# A minibinder for a Turicibacter CpsD/CapB family tyrosine-protein kinase

Target sequence: MKKSKKLEQQYQQVSECYRTLRTNLQYSVLDQEHKVFLFTSHELNNKMTSTIGHLGLMFAKIGKRVLIIEADLYRPRLHRFFNVNKEPGMSNVLLKENTTKEAIIEIEHNLHLLPSGRLVSNPHLVIESVKLNRLLSQLKLNYDVILITSPPMCFVNDATLLSTQVSGVLFLIDEGKSKIKKVKQCQKQLNQVNAHVIGAIMTNSTRNSAYYYDYV

Starting binder: MSDDDDDDEFSAFLRLARNNDDFADEIGDILNVIMLNNPNQPFRTERERLAARWLRGVFFGDDDDDLRSRFGGLVDDDDDDYYFDFAGLDDDDD

Modelled complex:
């Protein structure tokens, strides 16, 4: 069983894509020394955690101080992805139960995680603009790049609030599941608050596009 | 011992993959990263070019009529939305 050889081949297939994404994000907001990116989608996208984890690692490996924040306080997943405890975390910090130093976890050199924290009955009340702004301003002092997850926009409007506090928004689109007009509705909601949608990531695209090469 | 070139990114990637058994399968699914603020983004495949055209139409287009004119009937009914699905575009065997 050659797990590392399979992984190396898959890494080679996608690594250039992630290096291009990292470079484009690095230069997408040149007038900001501390770059904050929000990742969102219309419906639950099962690639959000792996995309952010891989991208965060790629930034960390070029010497950037990276923080990943789980701001999906409804169905948090990053703690499972990194195999760490979810508490204390974002909810605990926003409720003043813990400091950021107590809640932030080192995953790899230059790669840190602020997990979601304890489950709360009303996450929308915990994430509010004043508290969020204060938290992000504090975190920017110690991190060059901050990557933030959000709950799907079809469930709650938390991504719209979060988007007002970030440098840019990346929208994940699930091929075969995401619907065009629903994504357009999300874009209109983000545009209403002047969110800076800088890119989109098409996920779950397992079909072979080499078929199209045969007609060129 | 002679793998120092790979140790910064690939070795860290391997450590991440050990913490998540499904990670290898998940990383293979990213087809296109479309930077909406870079209109000169190069594309390696026709599928990447088509996906970028669709995404720019969704994010910068005016309405459903614009989407229909760009995609030739792939977006046809306001009540019944269409999926982002590019694999079926070569199904003109008739």
């Amino acid at each position: 069983m050659k797990k590392s050889k399979k992984l190396e081949q898959q890494y080679q297939q996608v690594s250039e894509c992630y290096r291009t994404l990292r470079t484009n994000l690095q230069y997408s907001v040149l007038d900001q020394e501390h770059k904050v990116f929000l990742f969102t989608s219309h419906e639950l996208n099962n690639k959000m955690t792996s995309t952010i984890g891989h991208l965060g690692l790629m930034f960390a490996k070029i010497g950037k101080r990276v923080l990943i924040i789980e701001a999906d306080l409804y169905r948090p997943r990053l703690h499972r992805f990194f195999n760490v405890n979810k508490e204390p975390g974002m909810s605990n910090v926003l409720l003043k139960e813990n400091t950021t130093k107590e809640a932030i976890i080192e995953i790899e050199h230059n790669l840190h995680l602020l997990p979601s924290g304890r489950l709360v009955s009303n996450p929308h009340l915990v994430i509010e603009s004043v508290k969020l702004n204060r938290l992000l301003s504090q975190l920017k002092l110690n991190y060059d790049v901050i990557l933030i997850t959000s709950p799907p926009m079809c469930f709650v409007n938390d991504a719209t609030l979060l988007s007002t506090q970030v440098s840019g928004v990346l929208f994940l689109i699930d091929e075969g599941k995401s619907k065009i007009k629903k994504v357009k509705q999300c874009q209109k909601q983000l545009n209403q608050v002047n969110a800076h949608v800088i890119g989109a990531i098409m996920t779950n695209s397992t079909r072979n596009s080499a078929y199209y090469y045969d007609y060129v | 011992m002679s793998d120092d070139d790979d140790d910064d990114e690939f070795s860290a990637f391997l450590r991440l993959a050990r913490n998540n058994d499904d990670f290898a399968d998940e990383i293979g699914d990213i087809l296109n990263v479309i930077m909406l603020n870079n209109p000169n983004q190069p594309f390696r495949t026709e599928r990447e070019r088509l996906a970028a055209r669709w995404l720019r139409g969704v994010f910068f287009g005016d309405d459903d009529d614009d989407l229909r004119s760009r995609f030739g009937g792939l977006v046809d009914d306001d009540d019944d939305d269409y999926y982002f699905d590019f694999a079926g575009l070569d199904d003109d065997d008739d």

All structures and changes in binding described here were computed, not measured.

## R47K and V58D

In the predictions, R47K with V58D seemed to leave affinity intact. In the binder's third helix, K47 preserved arginine's salt bridge to target E175, while D58 gave up valine's contacts with target V183 and K184. The starting design remained the incumbent.

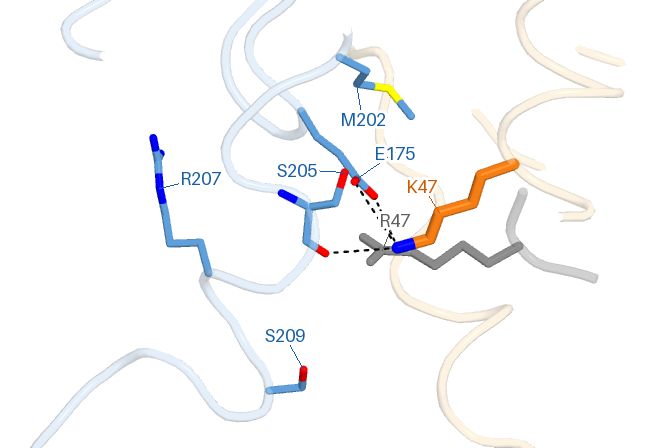
R47K near target E175 and M202, with the old side chain gray, the new one orange and target residues blue. The close-ups each come from a single predicted structure, whose polar contacts are dashed; the discussion ignores those that don't recur across predictions.

## A12F and M35N

A12F with M35N impaired predicted binding and was discarded. Binder A12, in the first helix, had rested against target L57 and K61, and strand residue M35 against target N24 and I198. The candidate could not be placed reliably; crowding by phenylalanine or loss of methionine's nonpolar surface might have been responsible.

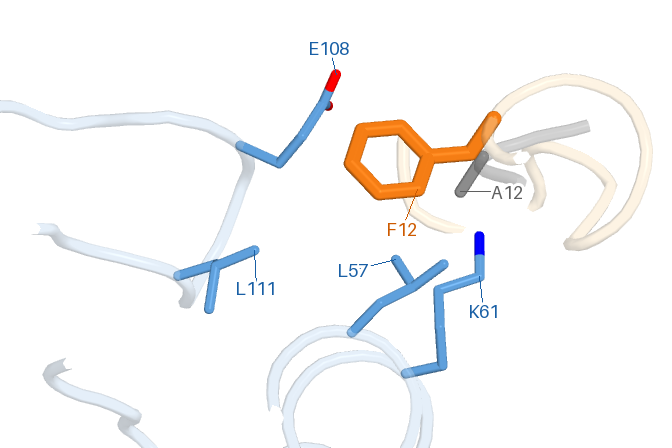
A12F beside target L57, K61 and E108.

## L14I and A24F

L14I with A24F was binding-neutral in the model, and the incumbent stood. Both helical positions still touched target L7, although position 24 lost its backbone hydrogen bond to target Q10. Extra hydrophobic bulk found no new partner.

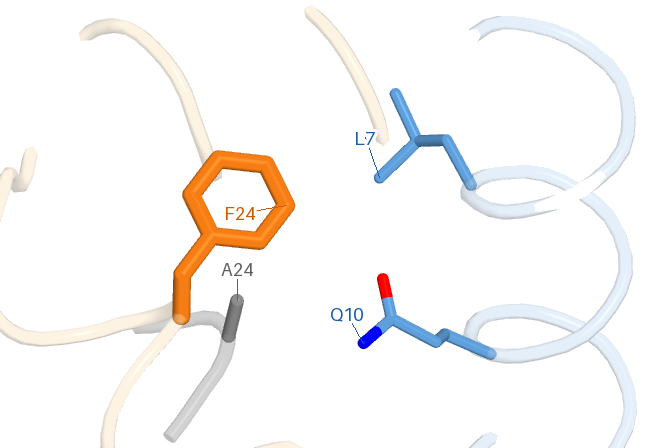
A24F beside target L7 and Q10.

## N19L and D81E

Compared with the incumbent, N19L with D81E produced equivalent predicted binding and was not adopted. Loop position 19 stayed peripheral, grazing target N83. The longer E81 kept aspartate's charge but lost its contacts with target K179 and K181.

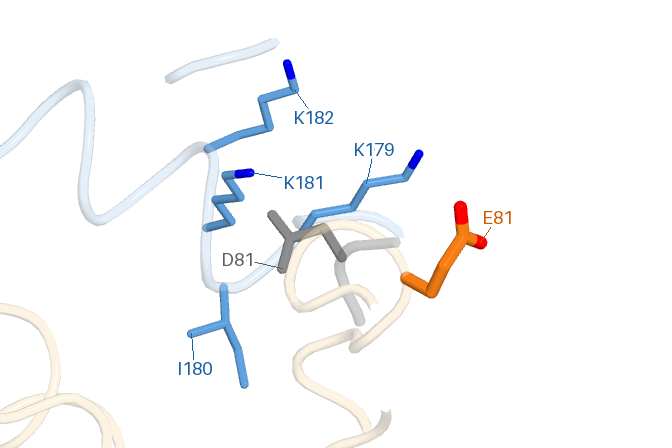
D81E near target K179, I180 and K181.

## N19Q and E26A

In silico, N19Q with E26A did not appreciably alter affinity, so neither was kept. Q19 only brushed target N83. In the second helix, A26 retained contact with target S50 but no longer reached target K47, suggesting that glutamate contributed little there.

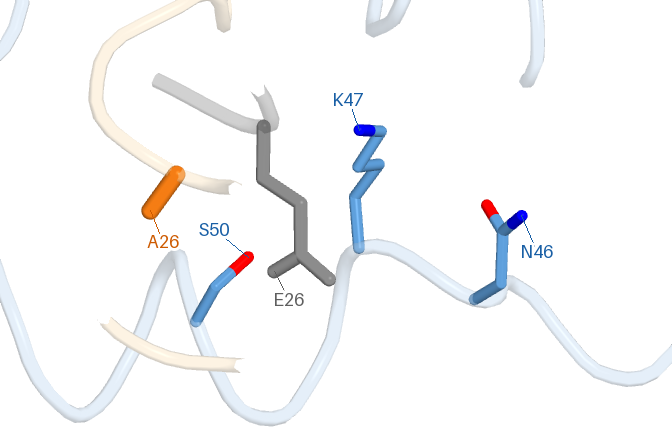
E26A near target K47 and S50.

## N20E, F23Q, I34V and V75R

The candidate bearing N20E, F23Q, I34V and V75R was predicted to bind better than the incumbent and replaced it. In the second helix, E20 lost contact with target F81, and Q23 exchanged phenylalanine's packing against target S50, H54 and F81 for a glancing touch on target L7. V34 maintained backbone pairing with target A200, and loop position 75 remained outside the interface.

New hydrogen bonds ran from the backbones of binder D25 and G28 to target K47 and Q10. The helix may have settled more favorably, but no single substitution could be credited.

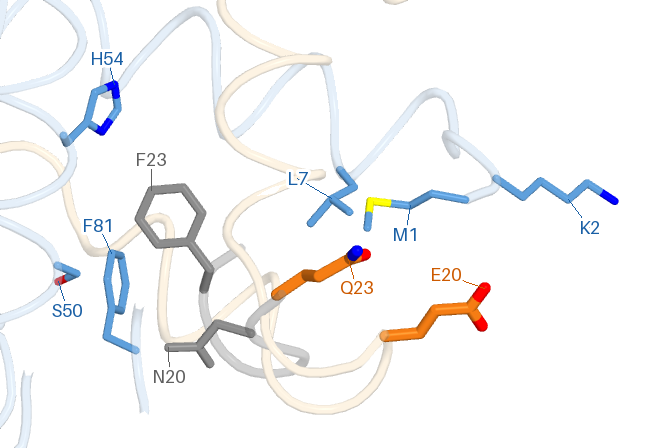
F23Q and N20E near target L7, S50, H54 and F81.

## S11I and D90E

S11I with D90E seemed to leave computed affinity unchanged and was set aside. Neither helical position 11 nor tail position 90 engaged the target consistently, before or after substitution.

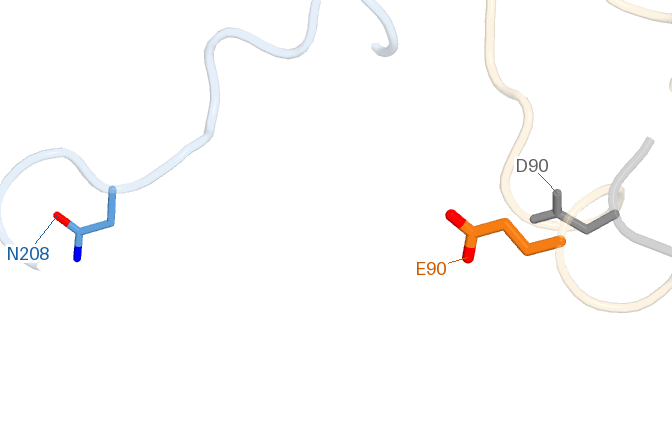
D90E near target N208.

## D79L and Y82W

D79L with Y82W did not move predicted binding, and the incumbent stayed. In the binder's long acidic loop, L79 forfeited a salt bridge to target K179. W82 retained tyrosine's backbone hydrogen bond with target I180, an interaction that needs no particular ring.

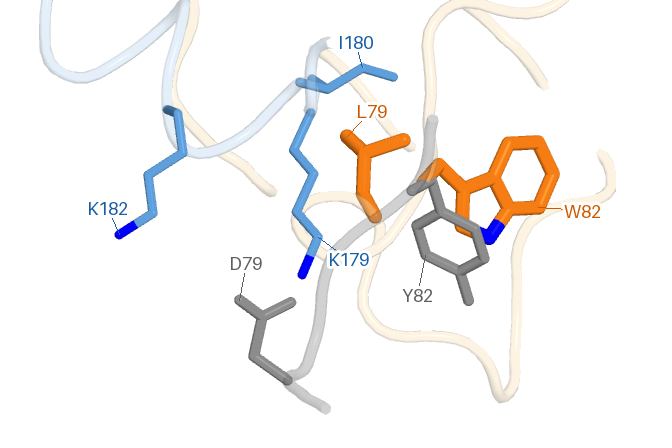
Y82W and D79L near target K179, I180 and K182.

## E9K and F84G

E9K with F84G was a predicted loss for binding and was dropped. Helical E9 had contacted target Y11 and M58 and formed a salt bridge with target R19. Loop residue F84 had lain against target I173, I180 and V183 while its backbone bonded to target G176 and S178. No dependable pose emerged, plausibly because of the reversed charge, the missing aromatic anchor or both.

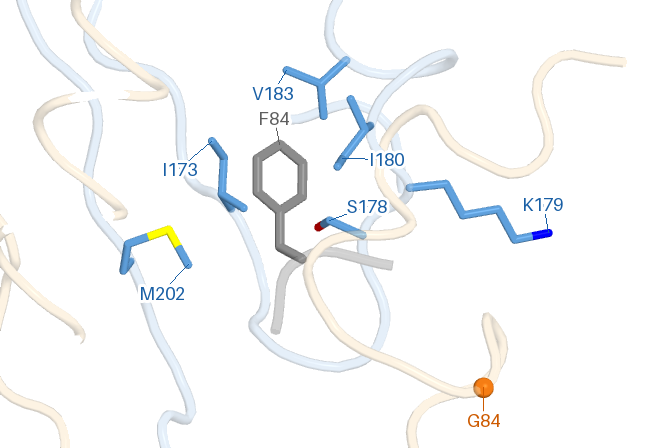
F84G near target I173, I180 and V183, with the variant laid onto the earlier design's pose.

## D64N and D80W

Relative to the incumbent, D64N with D80W produced looser predicted binding and was rejected. Both loop aspartates had met target K181, D80 through a salt bridge and a backbone hydrogen bond. The candidate's placement was uncertain, but removing negative charge around this lysine, or introducing a bulky indole, offered possible explanations.

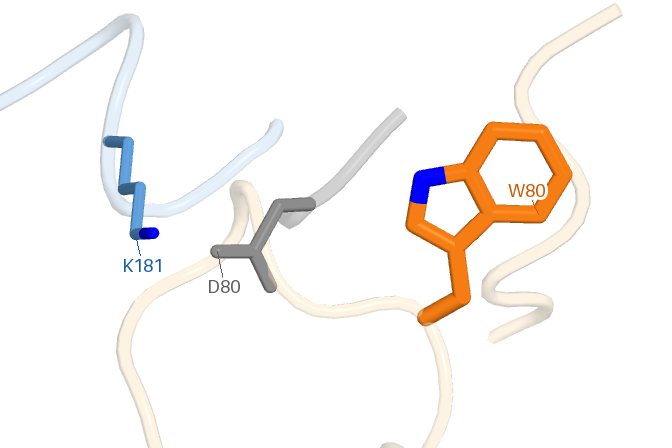
D80W beside target K181, with the variant laid onto the earlier design's pose.

## D8S and D79A

In silico, D8S with D79A left affinity about the same and was not retained. Loop position 8 still only skimmed target K61, while A79 lost the salt bridge to target K179. With leucine also tolerated at position 79, that ion pair appeared dispensable.

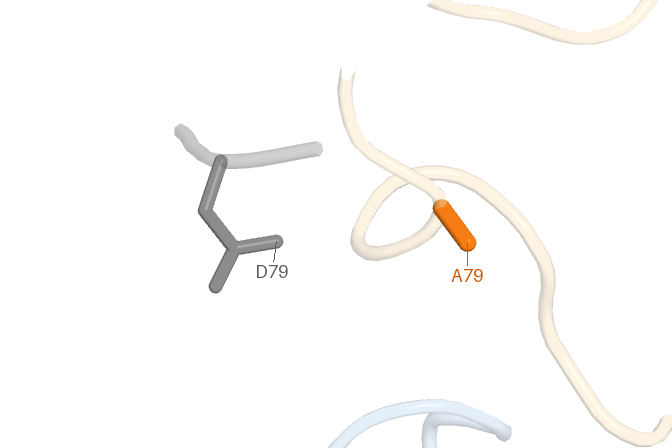
D79A, with the old binder laid onto the new pose and no target residue close enough to draw.

## L36F and D62E

The L36F and D62E candidate outperformed the incumbent in predicted binding and took its place. Just beyond the binder's strand, F36 preserved leucine's backbone bond to target I198 and its packing along target V197 to G199, and also reached target A200. Loop residue E62 lost a marginal contact with target K184. Broader nonpolar coverage by the ring was the likelier cause, though it was not tested alone.

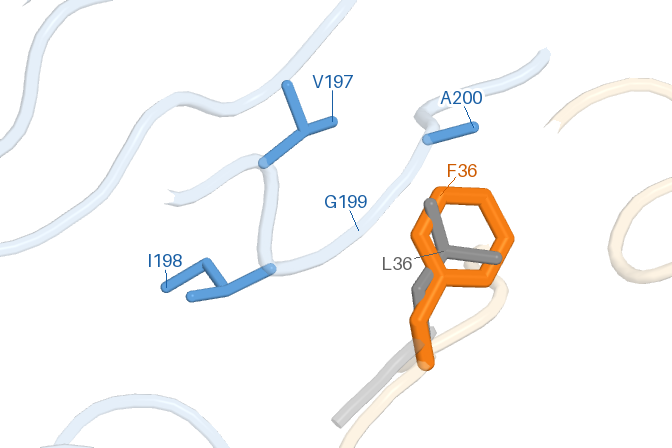
L36F against target V197, I198, G199 and A200.

## D8Y and N38R

D8Y with N38R seemed to diminish computed affinity, so the incumbent was kept. Y8 lost a faint contact with target K61, whereas loop residue R38 gained a hydrogen bond to target N24. Binder F13 also slipped off target L57. These changes did not clearly explain the decline.

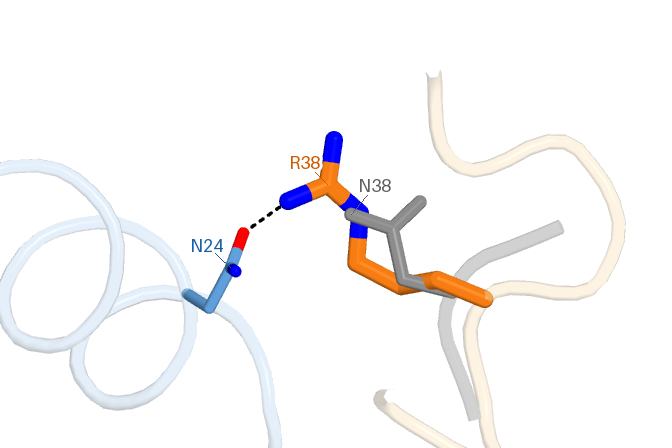
N38R beside target N24.

## E26K and N32Q

E26K with N32Q improved predicted binding, and this candidate became the incumbent. K26 stayed against target F81 and added a hydrogen bond to its backbone, an interaction suited to lysine's long, amine-tipped chain. Q32 preserved packing and strand pairing with target M202, while binder D29 gained a backbone bond to target N204. The two substitutions' contributions were not separated.

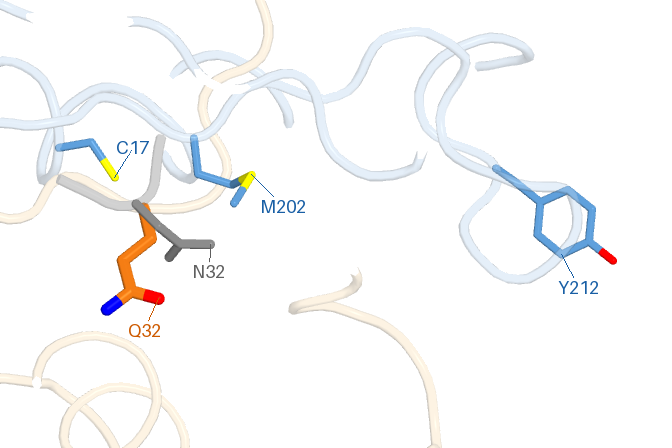
N32Q near target C17, M202 and Y212.

## I27V, L31I, Q32R and F60W

Together, I27V, L31I, Q32R and F60W were a large predicted loss for binding and were abandoned. The pose shifted. Helical V27 kept target L7 but lost isoleucine's contacts with target Q10, Y11 and H54. Strand residue I31 met target Y18 and I201, surrendering leucine's packing and its backbone bond with target M202.

R32 still paired with target M202, and W60, in the third helix, pressed against target V197, which phenylalanine had only grazed. Even conservative changes in length or branching may have upset the fit, although the cause was not isolated.

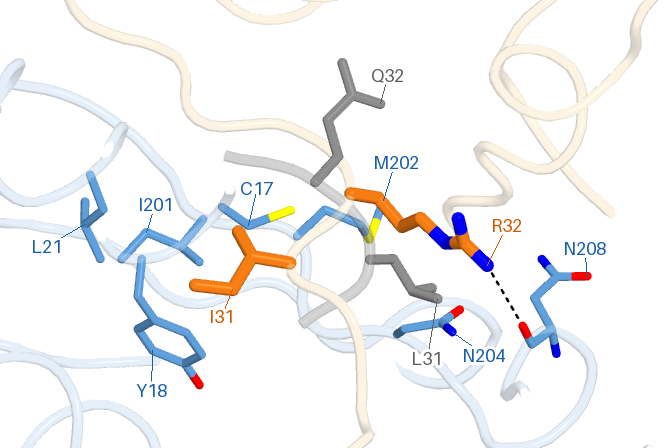
L31I and Q32R near target Y18, I201, M202 and N204.

## F10Y and F13L

Compared with the incumbent, F10Y with F13L produced tighter predicted binding, and both were carried forward. In the first helix, Y10 kept target E8 and Y11 but released target L7; L13 kept target H54 and L57 but released target F81. Binder E9 gained packing against target Y11 and L57, and binder D7 a backbone hydrogen bond to target K61. Since both substituted residues lost partners, the benefit may have come from reseating the helix.

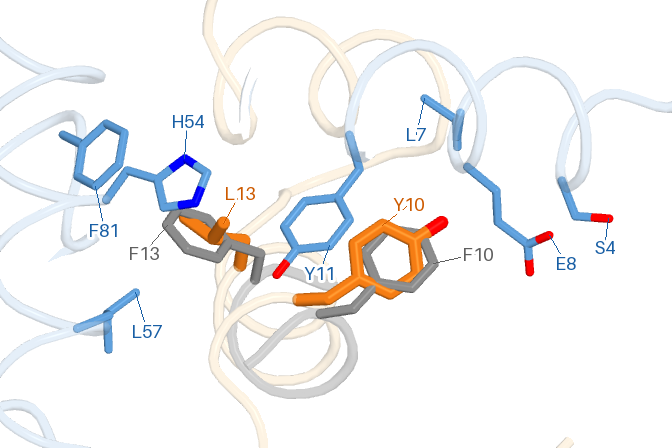
F10Y and F13L near target E8, Y11, H54 and L57.

## E9M, L13K, A24P and D80A

In silico, E9M, L13K, A24P and D80A together lowered affinity sharply, and the incumbent stood. The binder moved. M9 lost glutamate's hydrogen bond to target Y11 and its packing, while K13 left target H54 and L57, a site that had accommodated nonpolar side chains. P24, a likely helix disruptor, lost the backbone bond to target Q10, and A80 lost the salt bridge to target K181. Any of these could have contributed.

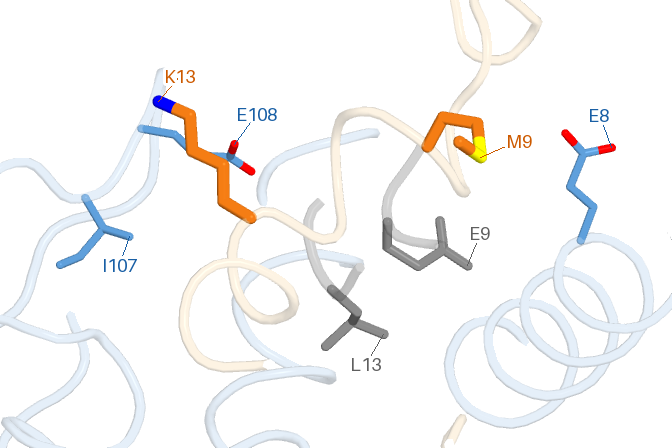
E9M and L13K near target E8, I107 and E108, with the old binder laid onto the new pose.

## What the target wants from a binder

The best design combined F10Y, F13L, N20E, F23Q, E26K, N32Q, I34V, L36F, D62E and V75R. It was predicted to bind far better than the starting design, with a confidently modelled interface.

Final binder: MSDDDDDDEYSALLRLARNEDDQADKIGDILQVVMFNNPNQPFRTERERLAARWLRGVFFGEDDDDLRSRFGGLRDDDDDDYYFDFAGLDDDDD

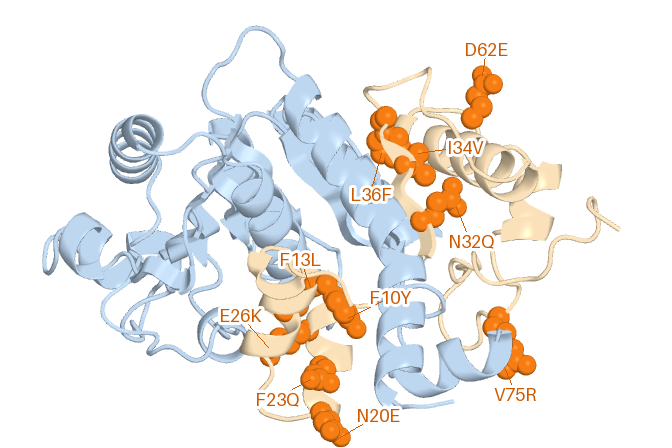
The final complex, with the target pale blue, the binder pale orange and side chains that differ from the start as orange spheres.

The predictions favored a binder strand and adjoining loop, positions 29 to 37, pairing through the backbone with target I198 to N204. Nonpolar I30, L31, V33, M35 and F36 supplied the packing. Against the target's helical face around Y11, H54 and L57, the favored binder residues were a hydrogen-bonding E9, small A12, aromatic Y10 and aliphatic L13 and I27, with K26 reaching target F81.

Binder W54, F59 and F84 covered the hydrophobic patch around target I173, I180 and V183. Beside it, acidic D80 complemented target K181, whereas the charge on binder D79 appeared optional.

Substitutions to avoid, each implicated only in combination, included removing the acids at binder positions 9 and 80, enlarging A12, charging L13, putting proline at 24, reshaping I27 or L31, making M35 polar and stripping the ring from F84. An added hydrogen bond did not ensure a predicted gain; the favored designs kept the backbone pairing and hydrophobic anchors while adjusting the fit around them.